Biochemist: The target is a putative pre-16S rRNA nuclease from Bacillota.

Target sequence: MRILGLDVGSRTIGVACSDPLLLTAQGMETIRRQSQKKDFARLKEIIKEKDVHRVVVGKPRHMNGDYSENMEKIEQFVSELKKVLPEMEFVYWDERLTTVMATQVLMEGNVRREKRKQFVDKMAAVLILQNYLDAQGG

Starting minibinder: GAEDLKRILEILSKIMESFYEAKDYIVDLYYFAERKVERGENPEFYKRVQAMLPKILRKIGRILIALQFLYPMVEEEYKEAQ

Structural biologist: All structures and effects on binding here are computed estimates, untested by experiment.

Biochemist: The first trial makes L57N and E76N in the binder's second helix. L57 touches target L21 and L23, and E76 forms a salt bridge with target K122. How does the predicted interaction change?

Structural biologist: It is greatly diminished, and the model cannot place the binder reliably. Removing both a hydrophobic contact and a charge pair could explain that.

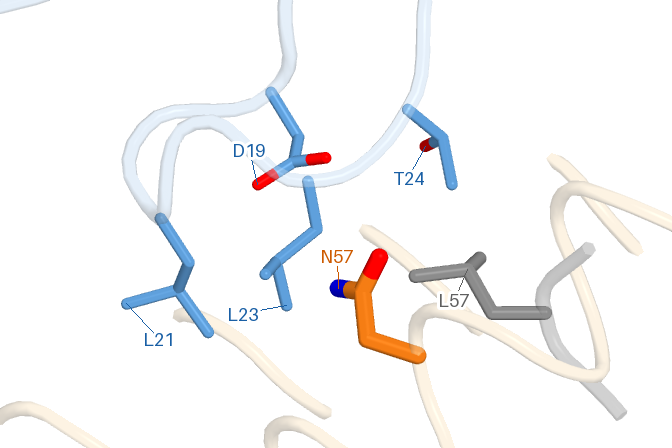
L57N beside target D19, L21, L23 and T24, with the old side chain gray, the new one orange and target residues blue. Only one of the repeated predictions is pictured each time, with dashes for its possible hydrogen bonds; only those that persist from model to model count as bonds in the text.

Biochemist: Next come I60P and Q68R. I60 has no consistent target contact, while Q68 meets target M123. Which is predicted to bind more strongly, the variant or the starting design?

Structural biologist: The starting design, by far. The variant has no dependable placement. Proline lacks the backbone NH for helical hydrogen bonding and may distort the helix, though arginine could also contribute.

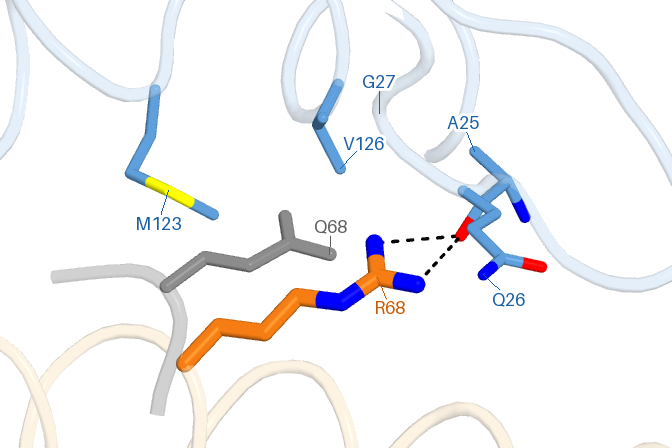
Q68R near target Q26, M123 and V126.

Biochemist: Take F69Y with M73F. F69 touches target L106, F119 and M123, and M73 touches F119. A predicted upgrade or downgrade?

Structural biologist: A downgrade, with no trustworthy binding geometry. This hydrophobic patch may accommodate tyrosine's hydroxyl or another rigid ring poorly.

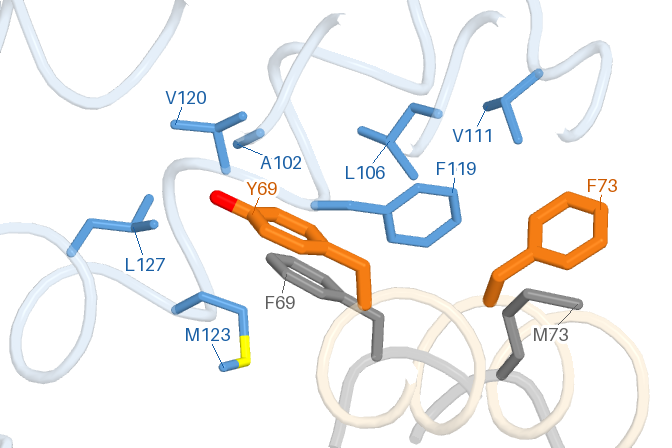
F69Y and M73F near target L106, V111, F119 and M123.

Biochemist: In the first helix, Y20 rests against target Q26 and Y30 against target L21. What do Y20F and Y30W do to the modeled interaction?

Structural biologist: They leave it essentially unaltered, so we keep the starting design. Both new rings retain the old partners, suggesting that neither tyrosine hydroxyl is essential.

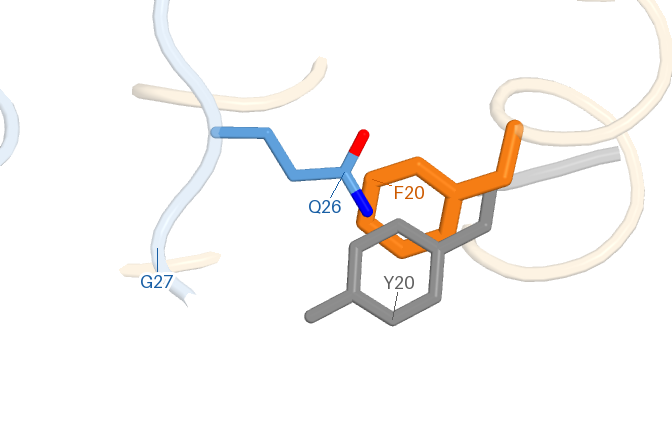
Y20F beside target Q26 and G27.

Biochemist: Now F69L and P72L. F69 lies against target L106, F119 and M123, and P72 against F119. How does the variant rank in predicted binding?

Structural biologist: It appears far stronger and becomes the best design so far. L69 contacts target A102, V105, L106 and M123, while L72 reaches F119, K122 and M123. Binder I65 and A66 also gain target M101 and V105, respectively. The leucines probably fit this helical surface more closely, and replacing proline may steady the binder's helix, but their contributions cannot be separated.

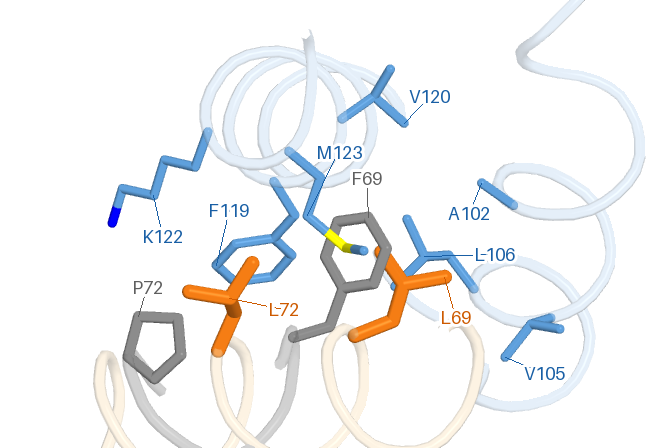
F69L and P72L among target A102, V105, L106, F119, K122 and M123.

Biochemist: On that design, consider A66E and E76D. A66 touches target V105; E76 now pairs with target K115 and K122 and touches F119. Is that an upgrade or a downgrade in the model?

Structural biologist: An upgrade, and both substitutions carry forward into the best design so far. E66 keeps V105. D76 keeps F119 and the K115 salt bridge, lying against that lysine, but gives up K122. Binder M73 gains target V111, although binder K79 comes near the like-charged K122. The shorter acid may fit better beside K115, but the contacts don't settle the cause.

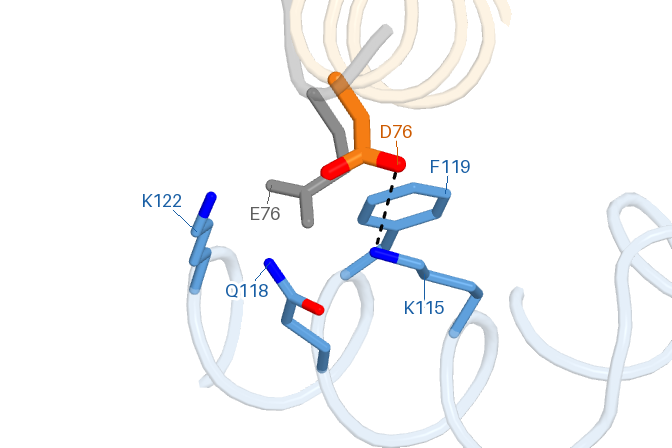
E76D near target K115, Q118, F119 and K122.

Biochemist: Then L57Q and R62K. L57 now touches target L21, L23 and T24, and R62 touches target M101. What happens to the predicted interaction?

Structural biologist: It is diminished. Q57 hydrogen-bonds to target D19 and keeps L23 but loses L21 and T24, while K62 has no lasting contact. The new hydrogen bond apparently cannot make up for the lost packing.

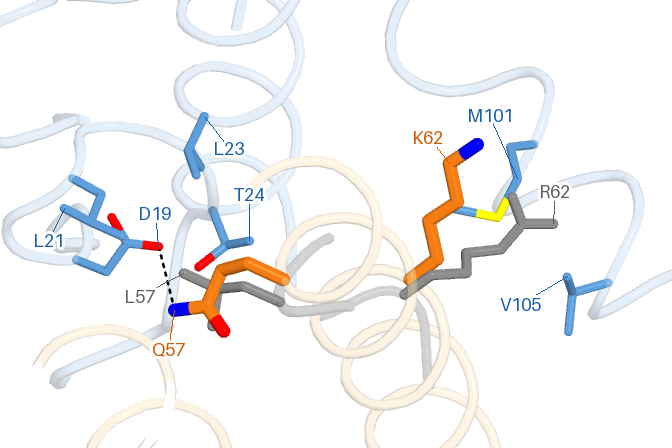
L57Q and R62K with target D19, L21, L23, T24 and M101.

Biochemist: Suppose L57Q, at that same target loop, comes with V27S. V27 touches target P20 and L21. Which design leads in predicted binding?

Structural biologist: The best design so far, by a wide margin. S27 still meets both residues, and Q57 touches target D19 and L23. New polar contacts appear, including a salt bridge from binder D24 to target R2, yet two polar replacements probably cover the loop's hydrophobic side chains poorly.

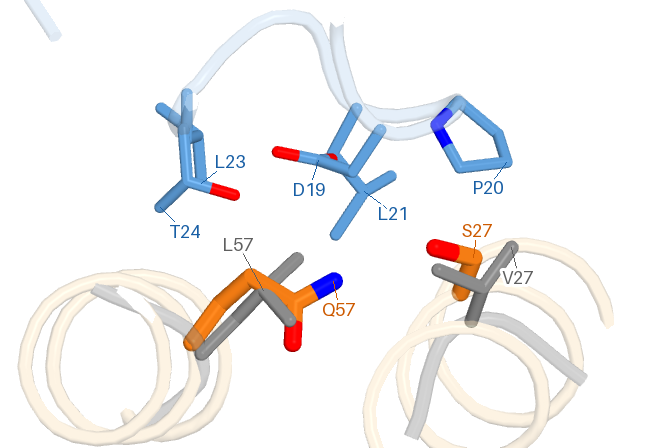
L57Q and V27S around target D19, P20, L21, L23 and T24.

Biochemist: What about I65S with E80V? I65 contacts target M101, V126 and Q130, and E80 forms a salt bridge with target K115. Up or down in the predictions?

Structural biologist: A large downgrade, with the binder's position left uncertain. Serine offers little hydrophobic surface and valine cannot pair with lysine, so either could be responsible.

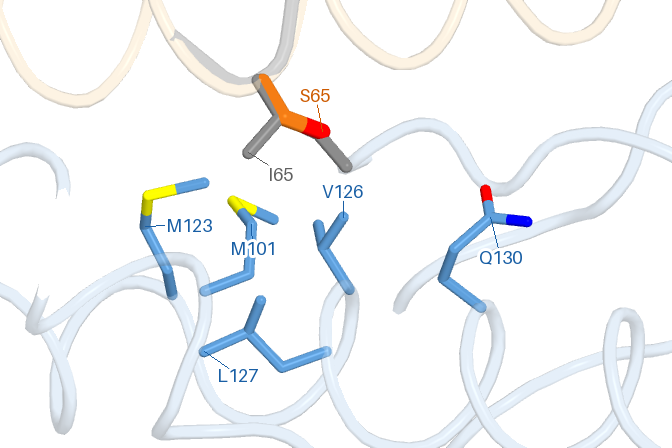
I65S near target M101, V126 and Q130.

Biochemist: Another trial combines Y20W and I65Y. Y20 touches target Q26, and I65 sits among target M101, V126 and Q130. How does the computed interaction respond?

Structural biologist: It is greatly diminished. W20 keeps Q26, but Y65 trades its partners for target A102, M123 and L127. The ring may not fit where isoleucine does, though tryptophan may share the blame.

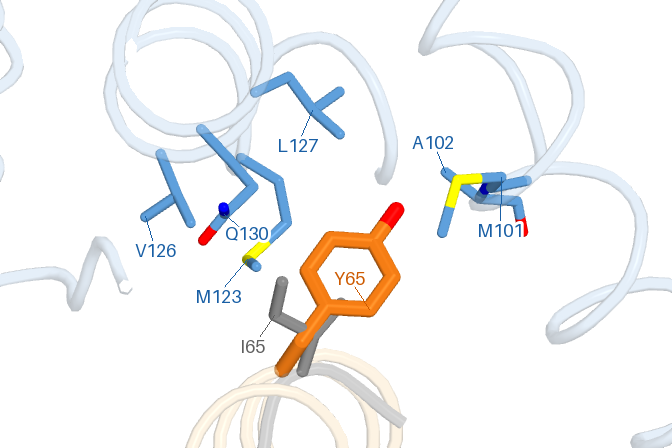
I65Y among target M101, A102, M123, V126, L127 and Q130.

Biochemist: Rank L69M with E80D against the best design so far. L69 contacts target A102, V105, L106 and M123, and E80 pairs with target K115.

Structural biologist: The best design so far is predicted to bind more strongly. M69 keeps those partners and adds target F119 and V120, but D80 loses the salt bridge, plausibly because it is too short. More contacts at one position don't guarantee a better design.

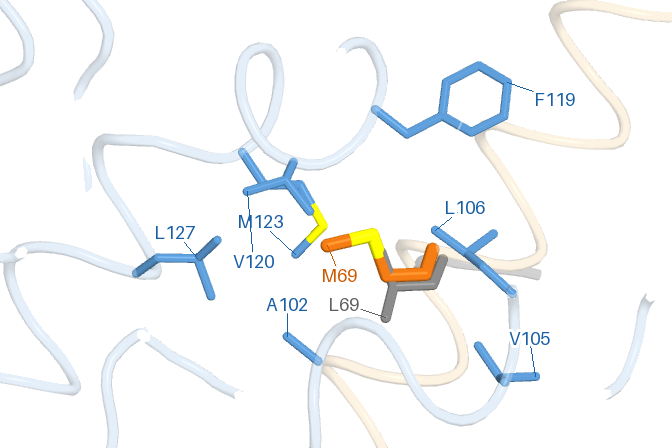
L69M among target A102, V105, L106, F119, V120 and M123.

Biochemist: V27F and I65F replace side chains touching target P20 and L21, and target M101, V126 and Q130, respectively. An expected upgrade or downgrade?

Structural biologist: A steep downgrade, and no reliable complex emerges. Both positions stay hydrophobic, so size and shape are the likelier problem.

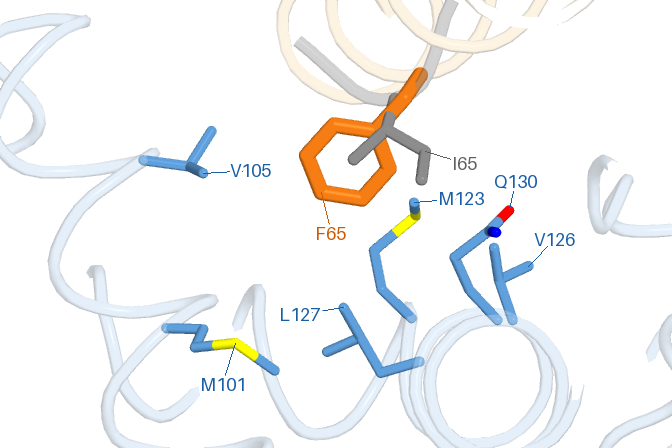
I65F near target M101, V126 and Q130.

Biochemist: Next, R62V and L69I. R62 meets target M101, and L69 meets target A102, V105, L106 and M123. What is the predicted effect on the interaction?

Structural biologist: It is sharply diminished. V62 loses M101, while I69 keeps all of leucine's partners. Both new residues branch at the beta carbon, which helices tend to disfavor, and that may compound the lost contact.

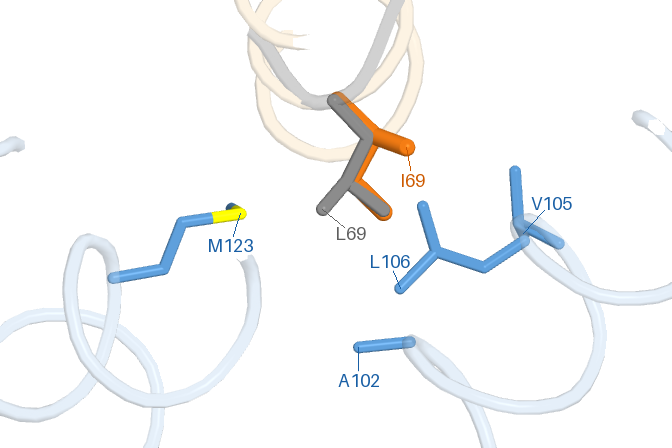
L69I among target A102, V105, L106 and M123.

Biochemist: Consider P54L with R62K, where P54 touches target L23 and R62 touches target M101. Which design should bind more strongly?

Structural biologist: The prediction favors the best design so far. L54 retains L23, but K62 again fails to hold M101. Arginine's broad guanidinium group may supply contact that lysine cannot, although position 62 never changes alone.

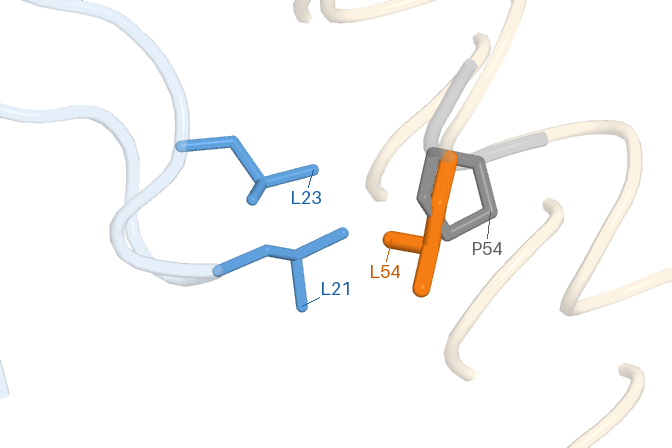
P54L beside target L21 and L23.

Biochemist: Now P54L, next to target L23, accompanies L72I. L72 contacts target F119, K122 and M123. Does the model see an upgrade or a downgrade?

Structural biologist: A downgrade. Both positions keep their partners, while binder I65 shifts from target V126 to M123. The contacts offer no clear explanation; altered side-chain shape may nudge the helix.

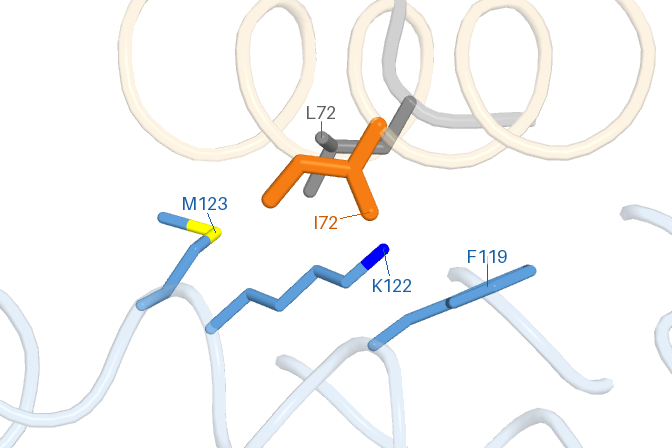
L72I beside target F119, K122 and M123.

Biochemist: How do Q68I and L69W alter the predicted interaction? Q68 touches target M123, which L69 also contacts along with A102, V105 and L106.

Structural biologist: It is greatly diminished, with no convincing placement of the binder. Tryptophan is probably too bulky for a site that suits leucine, though Q68I may also matter.

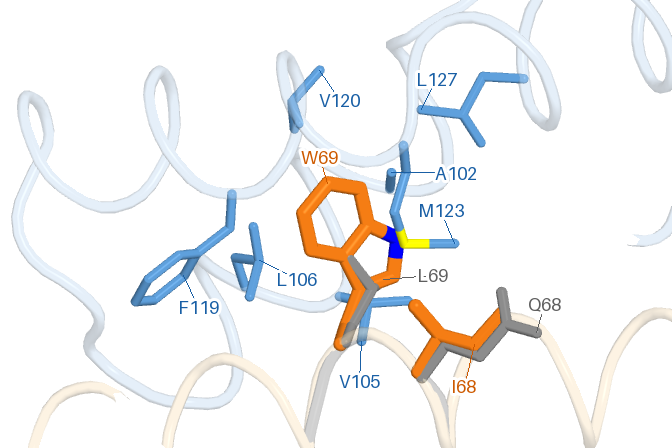
L69W and Q68I, overlaid on the earlier design's pose, near target A102, V105, L106 and M123.

Biochemist: Take Y30L with L72I. Y30 touches target L21, and L72 touches target F119, K122 and M123. How does the variant rank in modeled binding?

Structural biologist: The best design so far is much stronger. The replacements keep their partners, but binder Y31, P54 and L57 lose target P20, L23 and L21, respectively. Since the tryptophan variant holds up, a large ring at 30 may support the packing around this loop, though L72I clouds the comparison.

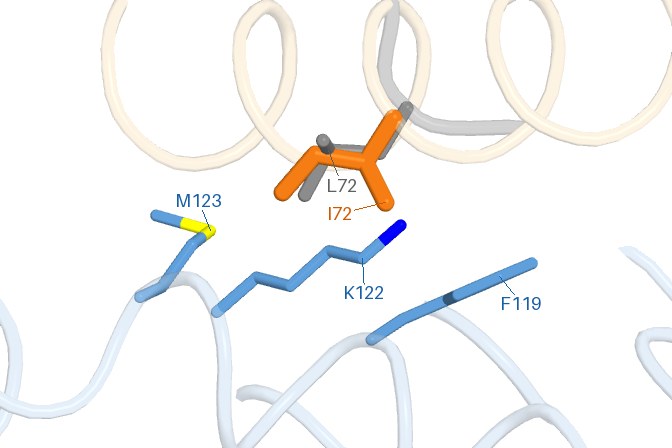
L72I with target F119, K122 and M123.

Biochemist: Then R58E and E66D. R58 lies against target L23 and E66 against target V105. Upgrade or downgrade, as predicted?

Structural biologist: A downgrade. Both contacts persist, but binder I65 loses target M101. The charge reversal near target D134 may be unfavorable, and aspartate supports helices less well than glutamate; both explanations are tentative.

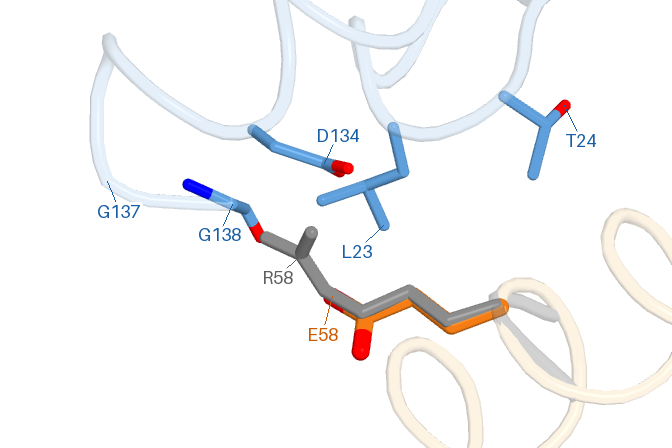
R58E near target L23, T24 and D134.

Biochemist: Y20 touches target Q26, and E66 touches target V105. What do Y20Q and E66L do to the computed interaction?

Structural biologist: They diminish it. Both partners remain, while binder I65 loses target Q130 and binder D76 gains a hydrogen bond to target Q118. Losing the ring at 20 may cost packing, but the contacts don't identify a cause.

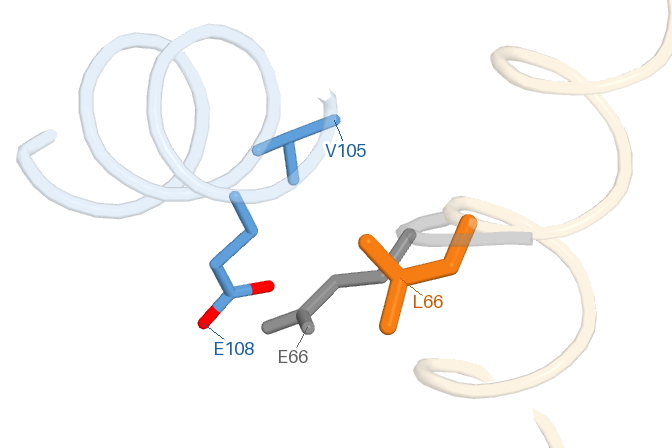
E66L beside target V105 and E108.

Biochemist: Which design is best overall?

Structural biologist: The one carrying A66E, F69L, P72L and E76D. It is predicted to bind far more strongly than the start, with a confidently modeled interface.

Final sequence: GAEDLKRILEILSKIMESFYEAKDYIVDLYYFAERKVERGENPEFYKRVQAMLPKILRKIGRILIELQLLYLMVEDEYKEAQ

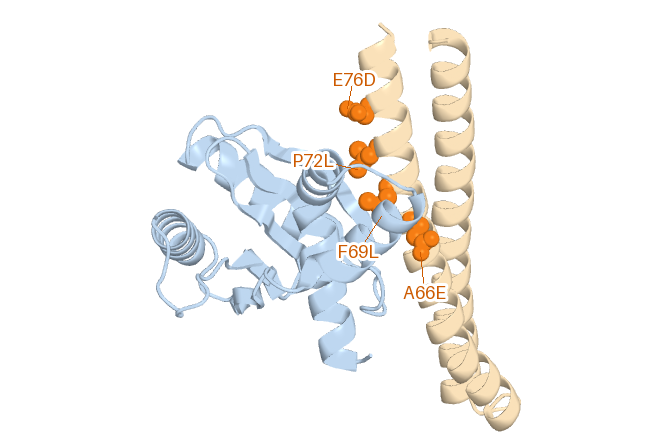
The final complex, with the target pale blue, the binder pale orange and side chains differing from the start shown as orange spheres.

Biochemist: What does this target want from a binder?

Structural biologist: The predictions favor closely fitted hydrophobic contact in two regions. Against the target's helices, they favor binder I65, L69 and L72, covering the surface around M101, V105, L106, F119, M123 and V126, flanked by R62, E66, Q68 and M73. At the target's P20, L21 and L23 loop, they favor nonpolar V27 and L57, supported by P54, R58 and aromatic residues at 30 and 31. Nearby, binder K23 hydrogen-bonds to target T24 and Q26, and tyrosine or phenylalanine at 20 covers Q26. Target K115 is best met by acids of suitable reach, aspartate at 76 and glutamate at 80.

The predictions argue against polar residues at 27, 57 and 65, rings at 27, 65 and 69, isoleucine in place of leucine at 69 or 72, proline at 60 and a shorter side chain at 62. Because the substitutions always come in pairs, each single-position preference remains an inference.